The target is the ribosomal protein eL8/eL30/eS12/Gadd45 domain-containing protein from Candidatus Woesearchaeota archaeon; the binder is a nanobody, and both chains are numbered sequentially from their first residue.

Target sequence: MKELKSLIEKGQVTVGTDLTLKNLRLGKIEKVLITKNCPADVREEILRFSDEVKIEQIDKTNIELGTICKKPYAISIIGYLKEK
Starting nanobody, the first template: QVQLVESGGGLVQAGDSLRLSCAASGRNFSRHDMGWFRQALGKEREFVAVIRSDDGSTYYTDSVKGRFTISRDNAKNTVYLQMNSLKPEDTAVYYCARAYMTLPTPPTRESDYKYWGQGTQVTVSS

In silico complex, binder last:
């Protein structure tokens, strides 16, 4: 989790539901982290990509992940972009 | 599509050993936790064992600890269940399963798994 701040600064991750889903549909995501309290409808949308990307649920709430990412809002999802 | 095909079941005597195999089709086998479940006649399907994709760690239900060993061969897309010192209460249909995602704790519930095999019968007579 400490490395998330560095990856965000380097533009190597997508932060939040909308941006992560957009990039998932474009095939640009290699791995997704979701929070333990990720809303059920969002989790189901993400799980539709389970055959294509690695999905990991972490033992953090969306408030905790928002704090880790230095954002003033809750974050349920982080997407890791594929390397070029 | 992912397909899982179990093999190696049969009729054995108490105290015998069997090795179950589960061949997985499709890509990304190495990225998914793999588990074994079993269902005895008239009972709910129950968790037996899981091997994690991230570190290869294993977790077992209490009744099989020390007797069963789960392993995987990512090069062959295969997961195994070595069953030693079999008892009549181990009689069941054994199912291989592939998890949806990586969890912070071992995935021991049926709802944690997306793909299931058709099952292989193991019968242990006294």
């Amino acid at each position: 989790m400490k490395e998330l701040k560095s990856l965000i600064e380097k533009g190597q991750v997508t932060v939040g539901t909308d941006l992560t889903l957009k990039n998932l549909r474009l095939g640009k995501i290699e791995k997704v982290l979701i929070t333990k309290n990720c809303p059920a409808d969002v989790r189901e949308e993400i799980l539709r990509f389970s055959d294509e990307v690695k999905i990991e649920q972490i033992d953090k709430t969306n408030i905790e992940l928002g704090t880790i990412c230095k954002k003033p809002y809750a974050i349920s999802i982080i997407g890791y972009l594929k390397e070029k | 599509q992912v397909q899982l095909v179990e093999s190696g079941g049969g009729l054995v005597q108490a105290g015998d050993s069997l090795r179950l195999s589960c061949a997985a089709s499709g890509r990304n086998f190495s990225r998914h936790d793999m588990g074994w479940f079993r269902q005895a006649l008239g009972k709910e399907r129950e968790f037996v064992a899981v091997i994690r994709s991230d570190d290869g760690s294993t977790y077992y239900t209490d009744s099989v600890k020390g007797r069963f060993t789960i392993s995987r061969d990512n090069a062959k897309n295969t997961v195994y269940l070595q069953m030693n010192s079999l008892k009549p209460e181990d009689t069941a249909v054994y199912y291989c399963a592939r998890a949806y995602m990586t969890l912070p704790t071992p995935p021991t519930r049926e709802s944690d798994y997306k793909y299931w095999g058709q099952g292989t019968q193991v019968t242990v007579s006294s």

Nothing here was measured: the structures and the binding outcomes alike are computed.

Versus the template, the P104R and Y115M double mutant is predicted to bind far worse. Both positions are in CDR3. In the template, the binder's Pro104 packs against the target's Gln57 and Asp59, while its Tyr115 hydrogen-bonds to and packs on the target's Asp51. The mutant gives no reliable modelled pose, so there are no new contacts to read. Met115 can't replace a tyrosine hydroxyl's hydrogen bond, which may be part of the problem, but the two substitutions came together and the blame can't be divided. The template stays as it was.

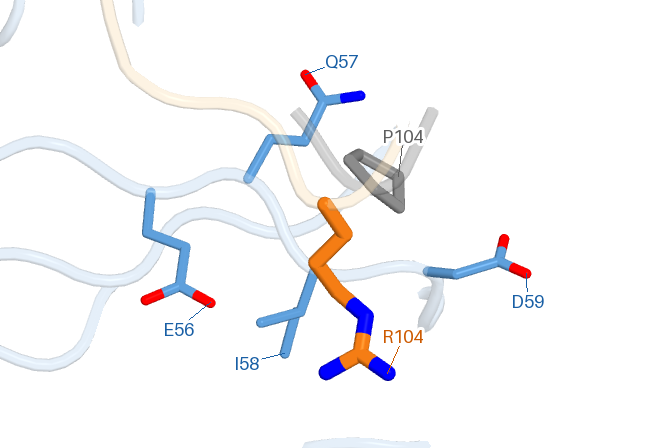
Close-up of P104R, with the old side chain in gray, the new one in orange and the target's Glu56, Gln57, Ile58 and Asp59 in blue. Only one of the repeated predictions is pictured each time, with dashes for its possible hydrogen bonds; the description keeps to bonds found in a majority of the models.

Next, Y100K plus L103G, again both in CDR3. The model makes this binder much less sticky toward the target. Tyr100 starts out packed on the target's Leu47, and Leu103 on the target's Gln57. Here too the prediction doesn't settle on a trustworthy pose. A plausible reading is that a charged lysine is a poor partner for greasy Leu47, and glycine has no side chain to offer Gln57 at all. Which substitution hurts more is unknown. Neither is kept.

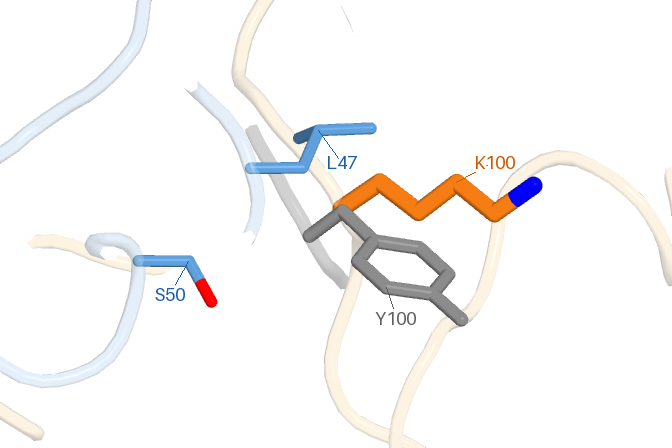
Close-up of Y100K, with the target's Leu47 and Ser50 drawn.

Now T102V with Y115R: predicted binding improves over the template. Residue 102 runs alongside the target's strand, and its backbone hydrogen bonds with the backbones of Ile55 and Gln57 survive the change, as does its packing on Glu56. At 115, the tyrosine's hydrogen bond to Asp51 gives way to a salt bridge with that same aspartate. The binder's Val2 also comes to pack on Asp51. Opposite charges meeting at Asp51 probably help, though this pair alone can't show which substitution matters. Both are carried forward, so the template now has Val102 and Arg115.

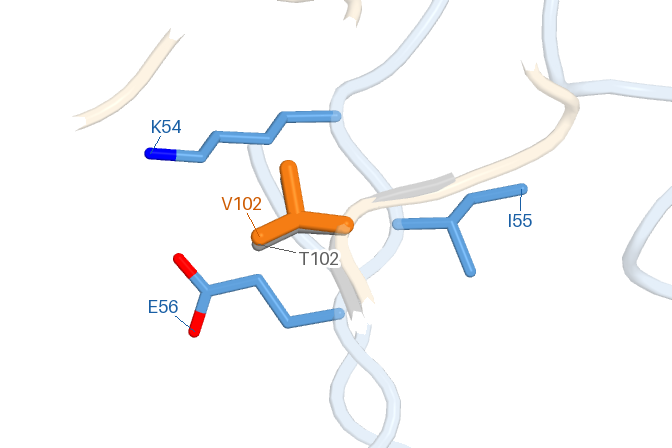
Close-up of T102V, with the target's Lys54, Ile55 and Glu56 drawn.

The Y100V and L103F mutant is predicted to be about as strong a binder as the template. Val100 makes only slight contact with the target's Leu47 and Ser50, where Tyr100 packed properly on Leu47. Phe103 likewise has only a light touch on Gln57. The binder's Lys114 even loses its hydrogen bond to Ser50 and its salt bridge with Asp51. On contacts alone you'd expect a penalty, so they don't explain the level result. The template is unchanged.

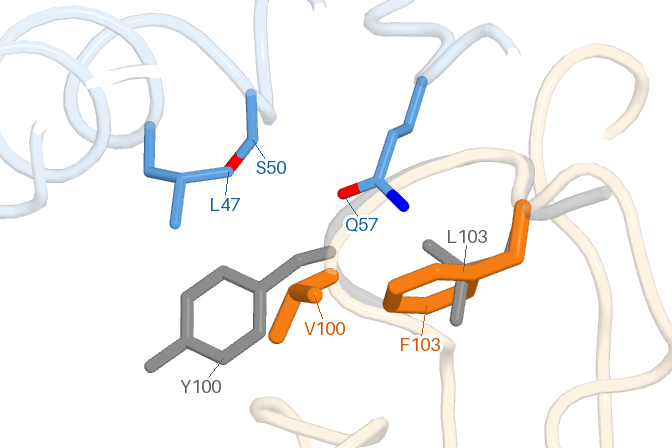
Close-up of Y100V and L103F, with the target's Leu47, Ser50 and Gln57 drawn.

Benchmarked against the template, the R115M mutant ranks lower for predicted binding. This is a single substitution, so it's a clean test of position 115. Arg115 holds a salt bridge with the target's Asp51; Met115 has no lasting contact with the target. Methionine is about as long but carries no charge, so the likely reason is simply the lost ion pair. Arg115 stays in the template.

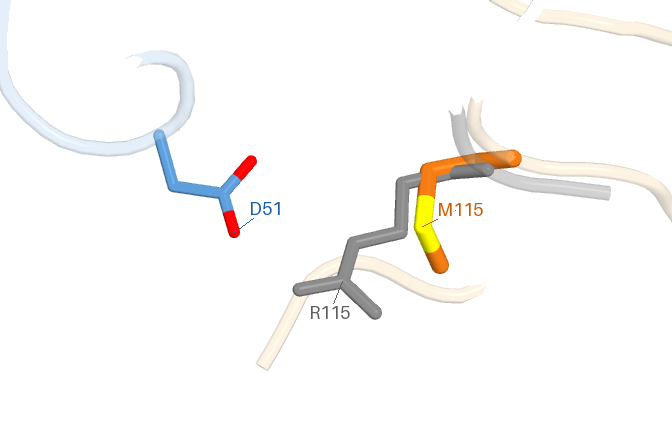
Close-up of R115M, with the target's Asp51 drawn.

R27Y together with R115K is predicted to destabilize the complex with the target. Arg27, in CDR1, only grazes Asp51 in the template, whereas Tyr27 packs on it. Lys115 keeps a salt bridge with Asp51, as Arg115 did. So both positions look respectable on paper. One new drawback is that the binder's Asp54 now sits close to the target's Glu56, and two negative charges should repel. That may contribute, but the contacts don't settle it. Neither substitution is kept.

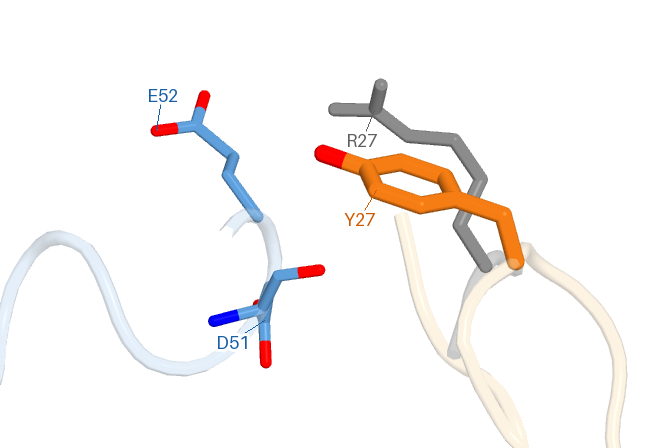
Close-up of R27Y, with the target's Asp51 and Glu52 drawn.

Versus the template, D54N is predicted to bind equally well. Asp54 is in CDR2 and has no lasting contact with the target; Asn54 has none either. The substitution removes a negative charge while keeping the side chain nearly the same size. With nothing on the target relying on this residue, a flat result makes sense. The template keeps Asp54.

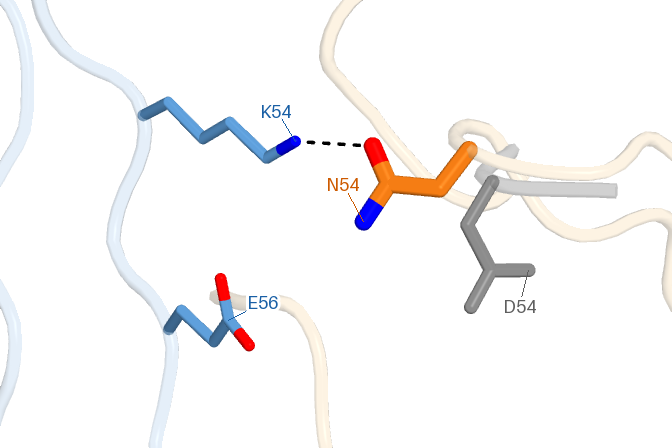
Close-up of D54N, with the target's Lys54 and Glu56 drawn.

T108V leaves the binder no more or less sticky toward the target, according to the model. Thr108 belongs to CDR3, but being in that loop doesn't guarantee a role at the interface: neither the threonine nor the valine makes a lasting contact. Swapping a hydroxyl for a methyl group out here probably has little to act on. The template keeps Thr108.

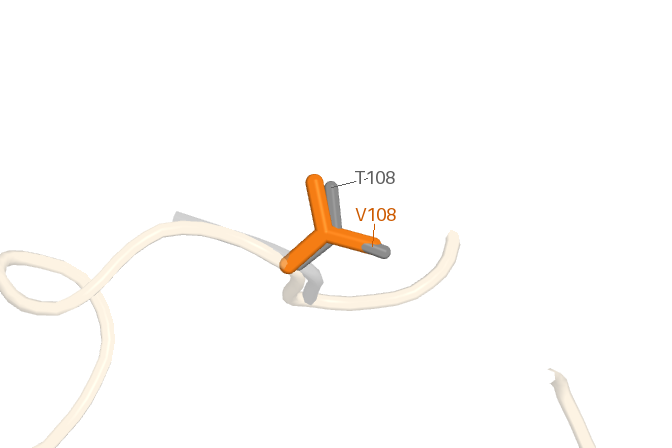
Close-up of T108V; no target residue is close enough to be drawn.

For the N28L and R115Y mutant, predicted binding deteriorates versus the template. Asn28, in CDR1, uses its side chain to hydrogen-bond to the backbone of the target's Asp51 and Glu52. Leu28 packs on Asp51, Glu52 and Val53 instead. Tyr115 brings back the starting residue, with its hydrogen bond to and packing on Asp51 in place of the salt bridge, and Val2 drops its packing there. Leucine can't form Asn28's polar contacts, which may explain some of the loss, but the tyrosine changed at the same time. The template keeps Asn28 and Arg115.

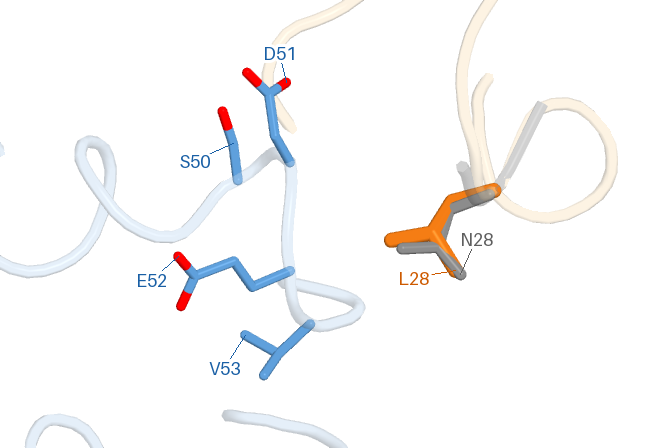
Close-up of N28L, with the target's Ser50, Asp51, Glu52 and Val53 drawn.

The mutant with R31I and V102T is predicted to be a stronger binder than the template. Arg31, in CDR1, has only marginal contact with the target's Glu30 and Lys54; Ile31 packs on Val53 and Lys54. Thr102, the starting residue again, keeps the backbone hydrogen bonds with Ile55 and Gln57 and the packing on Glu56, and adds a hydrogen bond to Lys54. Nearby, the binder's Ser53 also hydrogen-bonds to Lys54, Asn28 packs on Glu52, and His32 packs on Asp51 while giving up its hydrogen bond to the backbone of Ser50. Threonine's hydroxyl, which valine lacks, is a likely contributor, but the pair doesn't separate the two effects. Both substitutions join the template.

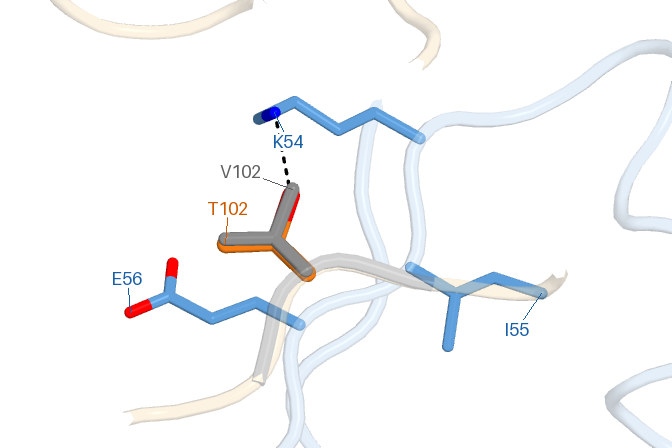
Close-up of V102T, with the target's Lys54, Ile55 and Glu56 drawn.

Benchmarked against this updated template, the P107N mutant ranks higher for predicted binding. It's a single substitution, so the credit is its own, yet neither Pro107 nor Asn107 has a lasting contact with the target. An indirect effect through the shape of CDR3 is possible, since proline restricts the backbone and asparagine doesn't, but the contacts offer no explanation. Asn107 goes into the template.

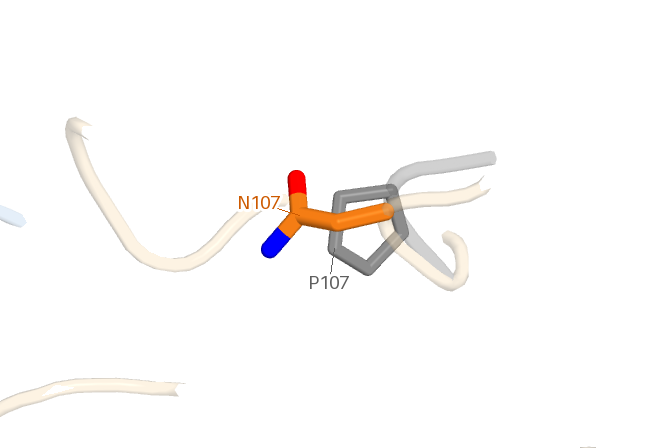
Close-up of P107N; no target residue is close enough to be drawn.

I31P is predicted to destabilize the complex with the target. Ile31 packs on Val53 and Lys54, while Pro31 has just a faint contact with Lys54. The surroundings rearrange too. The backbone of the binder's Ser30 gains a hydrogen bond with that of Asp51, and Arg98 gains one to the backbone of Ser50. His32 swaps its contacts with Asp51 for a hydrogen bond to the backbone of Ile55, and Ser53 loses its bond to Lys54. The gains apparently don't make up for the losses, perhaps because proline offers less greasy surface than isoleucine. Ile31 stays.

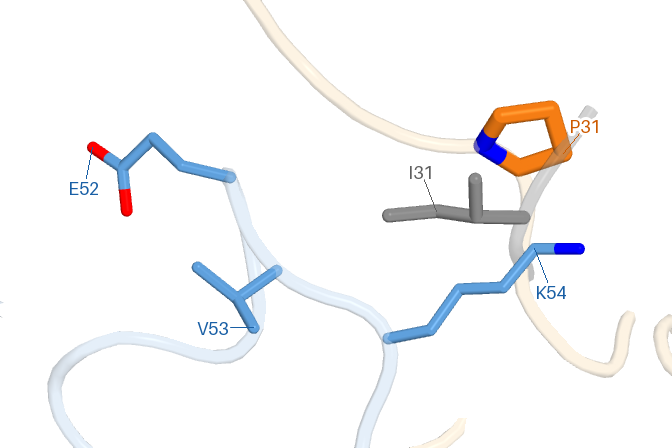
Close-up of I31P, with the target's Glu52, Val53 and Lys54 drawn.

Versus the template, H32Y plus T102R is predicted to bind far worse. His32 hydrogen-bonds to the backbone of Asp51 and packs on that residue; Thr102 has its hydrogen bond to Lys54 as well as its backbone pairing. The mutant has no dependable modelled pose. An arginine at 102 would bring positive charge toward the target's positive Lys54, which is a reasonable suspect, but the tyrosine at 32 can't be cleared. The template keeps both of its residues.

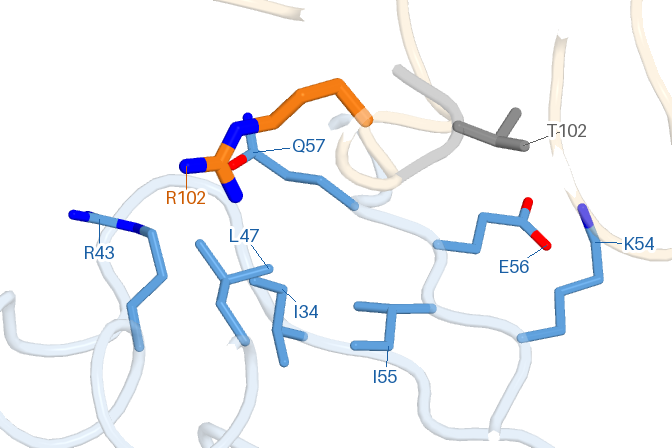
Close-up of T102R, the variant laid onto the earlier design's pose, with the target's Ile34, Arg43, Leu47, Lys54, Ile55, Glu56 and Gln57 drawn.

With Y100W, the model sees a binder no more or less sticky toward the target. Trp100 packs on Leu47 just as Tyr100 does, and the only listed loss is Lys114's packing on Asp51. One large aromatic side chain replaces another, so it's unsurprising that Leu47 is served equally well. The template keeps Tyr100.

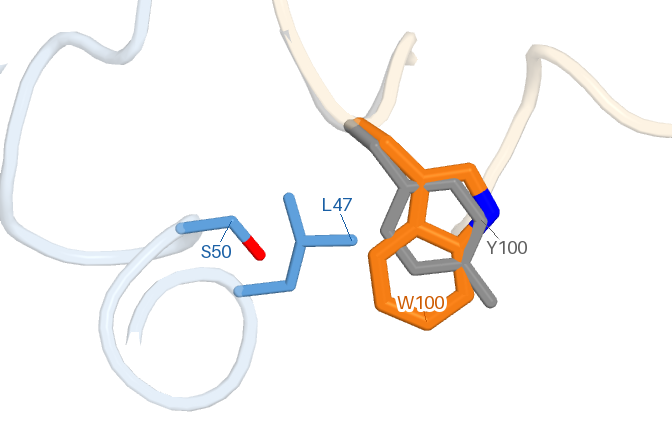
Close-up of Y100W, with the target's Leu47 and Ser50 drawn.

Combining I31V and T102W makes predicted binding deteriorate sharply versus the template. Val31 still packs on Lys54 but no longer on Val53. Trp102 retains the backbone hydrogen bonds with Ile55 and Gln57 and packs on Lys54 and Glu56, but the hydrogen bond to Lys54 is gone. Arg98 gains a hydrogen bond to the backbone of Asp51 as His32 loses its own. Tryptophan's bulk may be awkward so close to the strand, though the valine changed too, and the contacts don't fully account for so large a drop. Neither is kept.

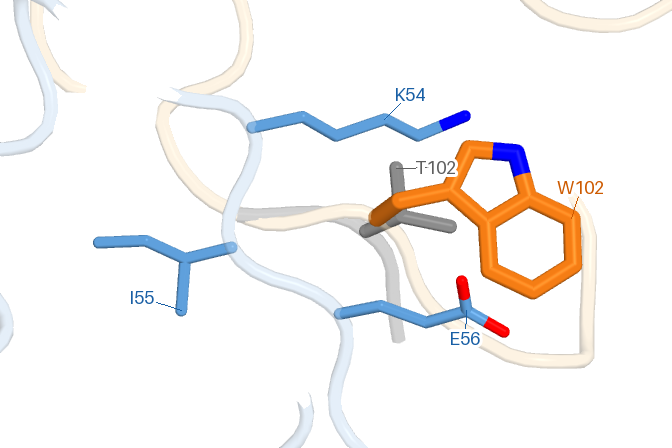
Close-up of T102W, with the target's Lys54, Ile55 and Glu56 drawn.

The D54F and R115K mutant is predicted to be a far weaker binder than the template. Asp54 has no lasting contact to lose, and Arg115 has its salt bridge with Asp51. The model gives no pose worth trusting, so the fate of that salt bridge is unknown. Lysine keeps the positive charge, which makes a big, greasy phenylalanine at 54 a possible culprit, but that's a guess from a pair. The template keeps Asp54 and Arg115.

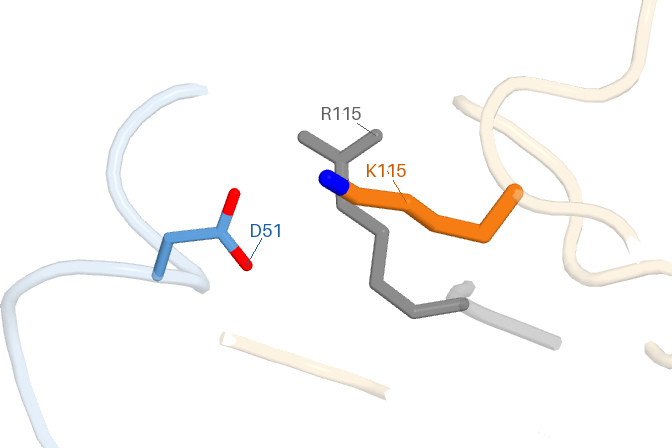
Close-up of R115K, with the target's Asp51 drawn.

Benchmarked against the template, T102V on its own ranks far lower for predicted binding. This time Val102 loses the backbone hydrogen bonds with Ile55 and Gln57, along with the bond to Lys54, and merely skims Arg43 and Leu47. His32's hydrogen bond to Asp51, Ser53's to Lys54 and Arg98's packing on Asp51 disappear as well. The missing hydroxyl is the likely trigger, yet an earlier template carried Val102 with its backbone bonds intact, so the effect depends on the surrounding sequence. Thr102 stays.

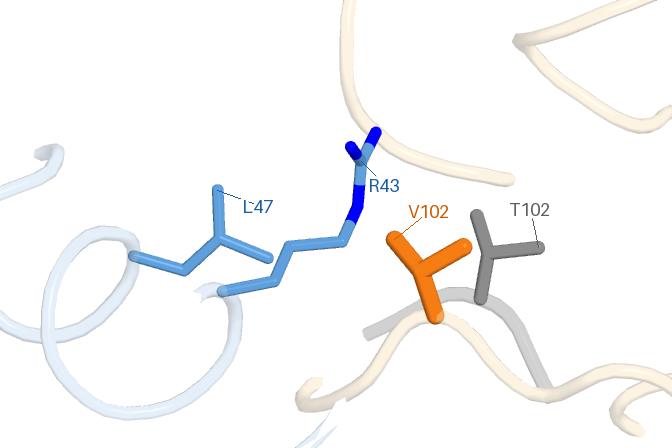
Close-up of T102V, the old binder laid onto the new pose, with the target's Arg43 and Leu47 drawn.

That leaves the template with Ile31, Thr102, Asn107 and Arg115 as the overall best. It differs from the starting nanobody by R31I, P107N and Y115R, and is predicted to bind far better.

Final nanobody: QVQLVESGGGLVQAGDSLRLSCAASGRNFSIHDMGWFRQALGKEREFVAVIRSDDGSTYYTDSVKGRFTISRDNAKNTVYLQMNSLKPEDTAVYYCARAYMTLPTPNTRESDYKRWGQGTQVTVSS

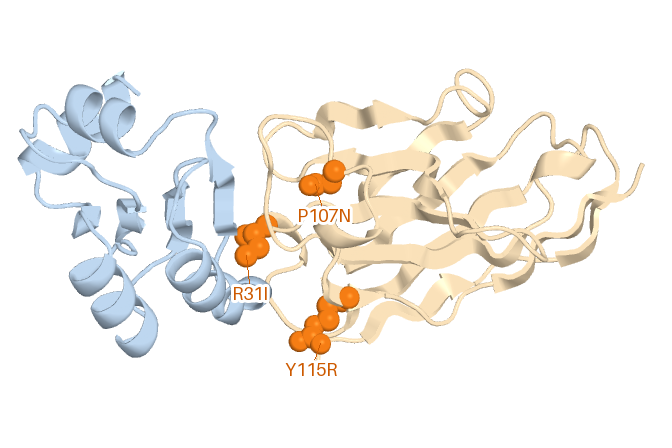
The whole final complex, with the target in pale blue, the binder in pale orange, and the side chains that differ from the start as orange spheres.

So what does this target want from a binder? Above all, the predictions favor positive charge around the target's Asp51. Arg98, Lys114 and Arg115 all form salt bridges with it in the final model. At 115, losing the charge to methionine hurts on its own; lysine appears only in losing pairs, so it remains unproven rather than excluded.

Along the strand, they favor a small polar threonine at 102, pairing through its backbone with Ile55 and Gln57 and hydrogen-bonding to Lys54. Valine alone is costly in the final setting, while arginine and tryptophan fare badly in pairs.

Leu47 suits a large aromatic at 100, tyrosine or tryptophan; valine was tolerated alongside Phe103, and lysine is best avoided. Met101, never varied, packs on Ile34, Leu47, Ile55 and Gln57, so a greasy side chain looks sensible there. Leu103 and Pro104 cover Gln57, and Pro104 also reaches Ile58 and Asp59; glycine at 103 and arginine at 104 both sit in failed pairs.

In CDR1, the predictions favor isoleucine at 31, against Val53 and Lys54, and clearly prefer it to proline. Keeping polar Asn28 and His32 near Asp51 is the cautious choice, since each was replaced only as part of a losing pair. Asn107 is worth keeping even though its benefit is unexplained. Thr108 tolerates valine and Asp54 tolerates asparagine, so neither looks like a promising place to gain affinity, as far as these predictions go.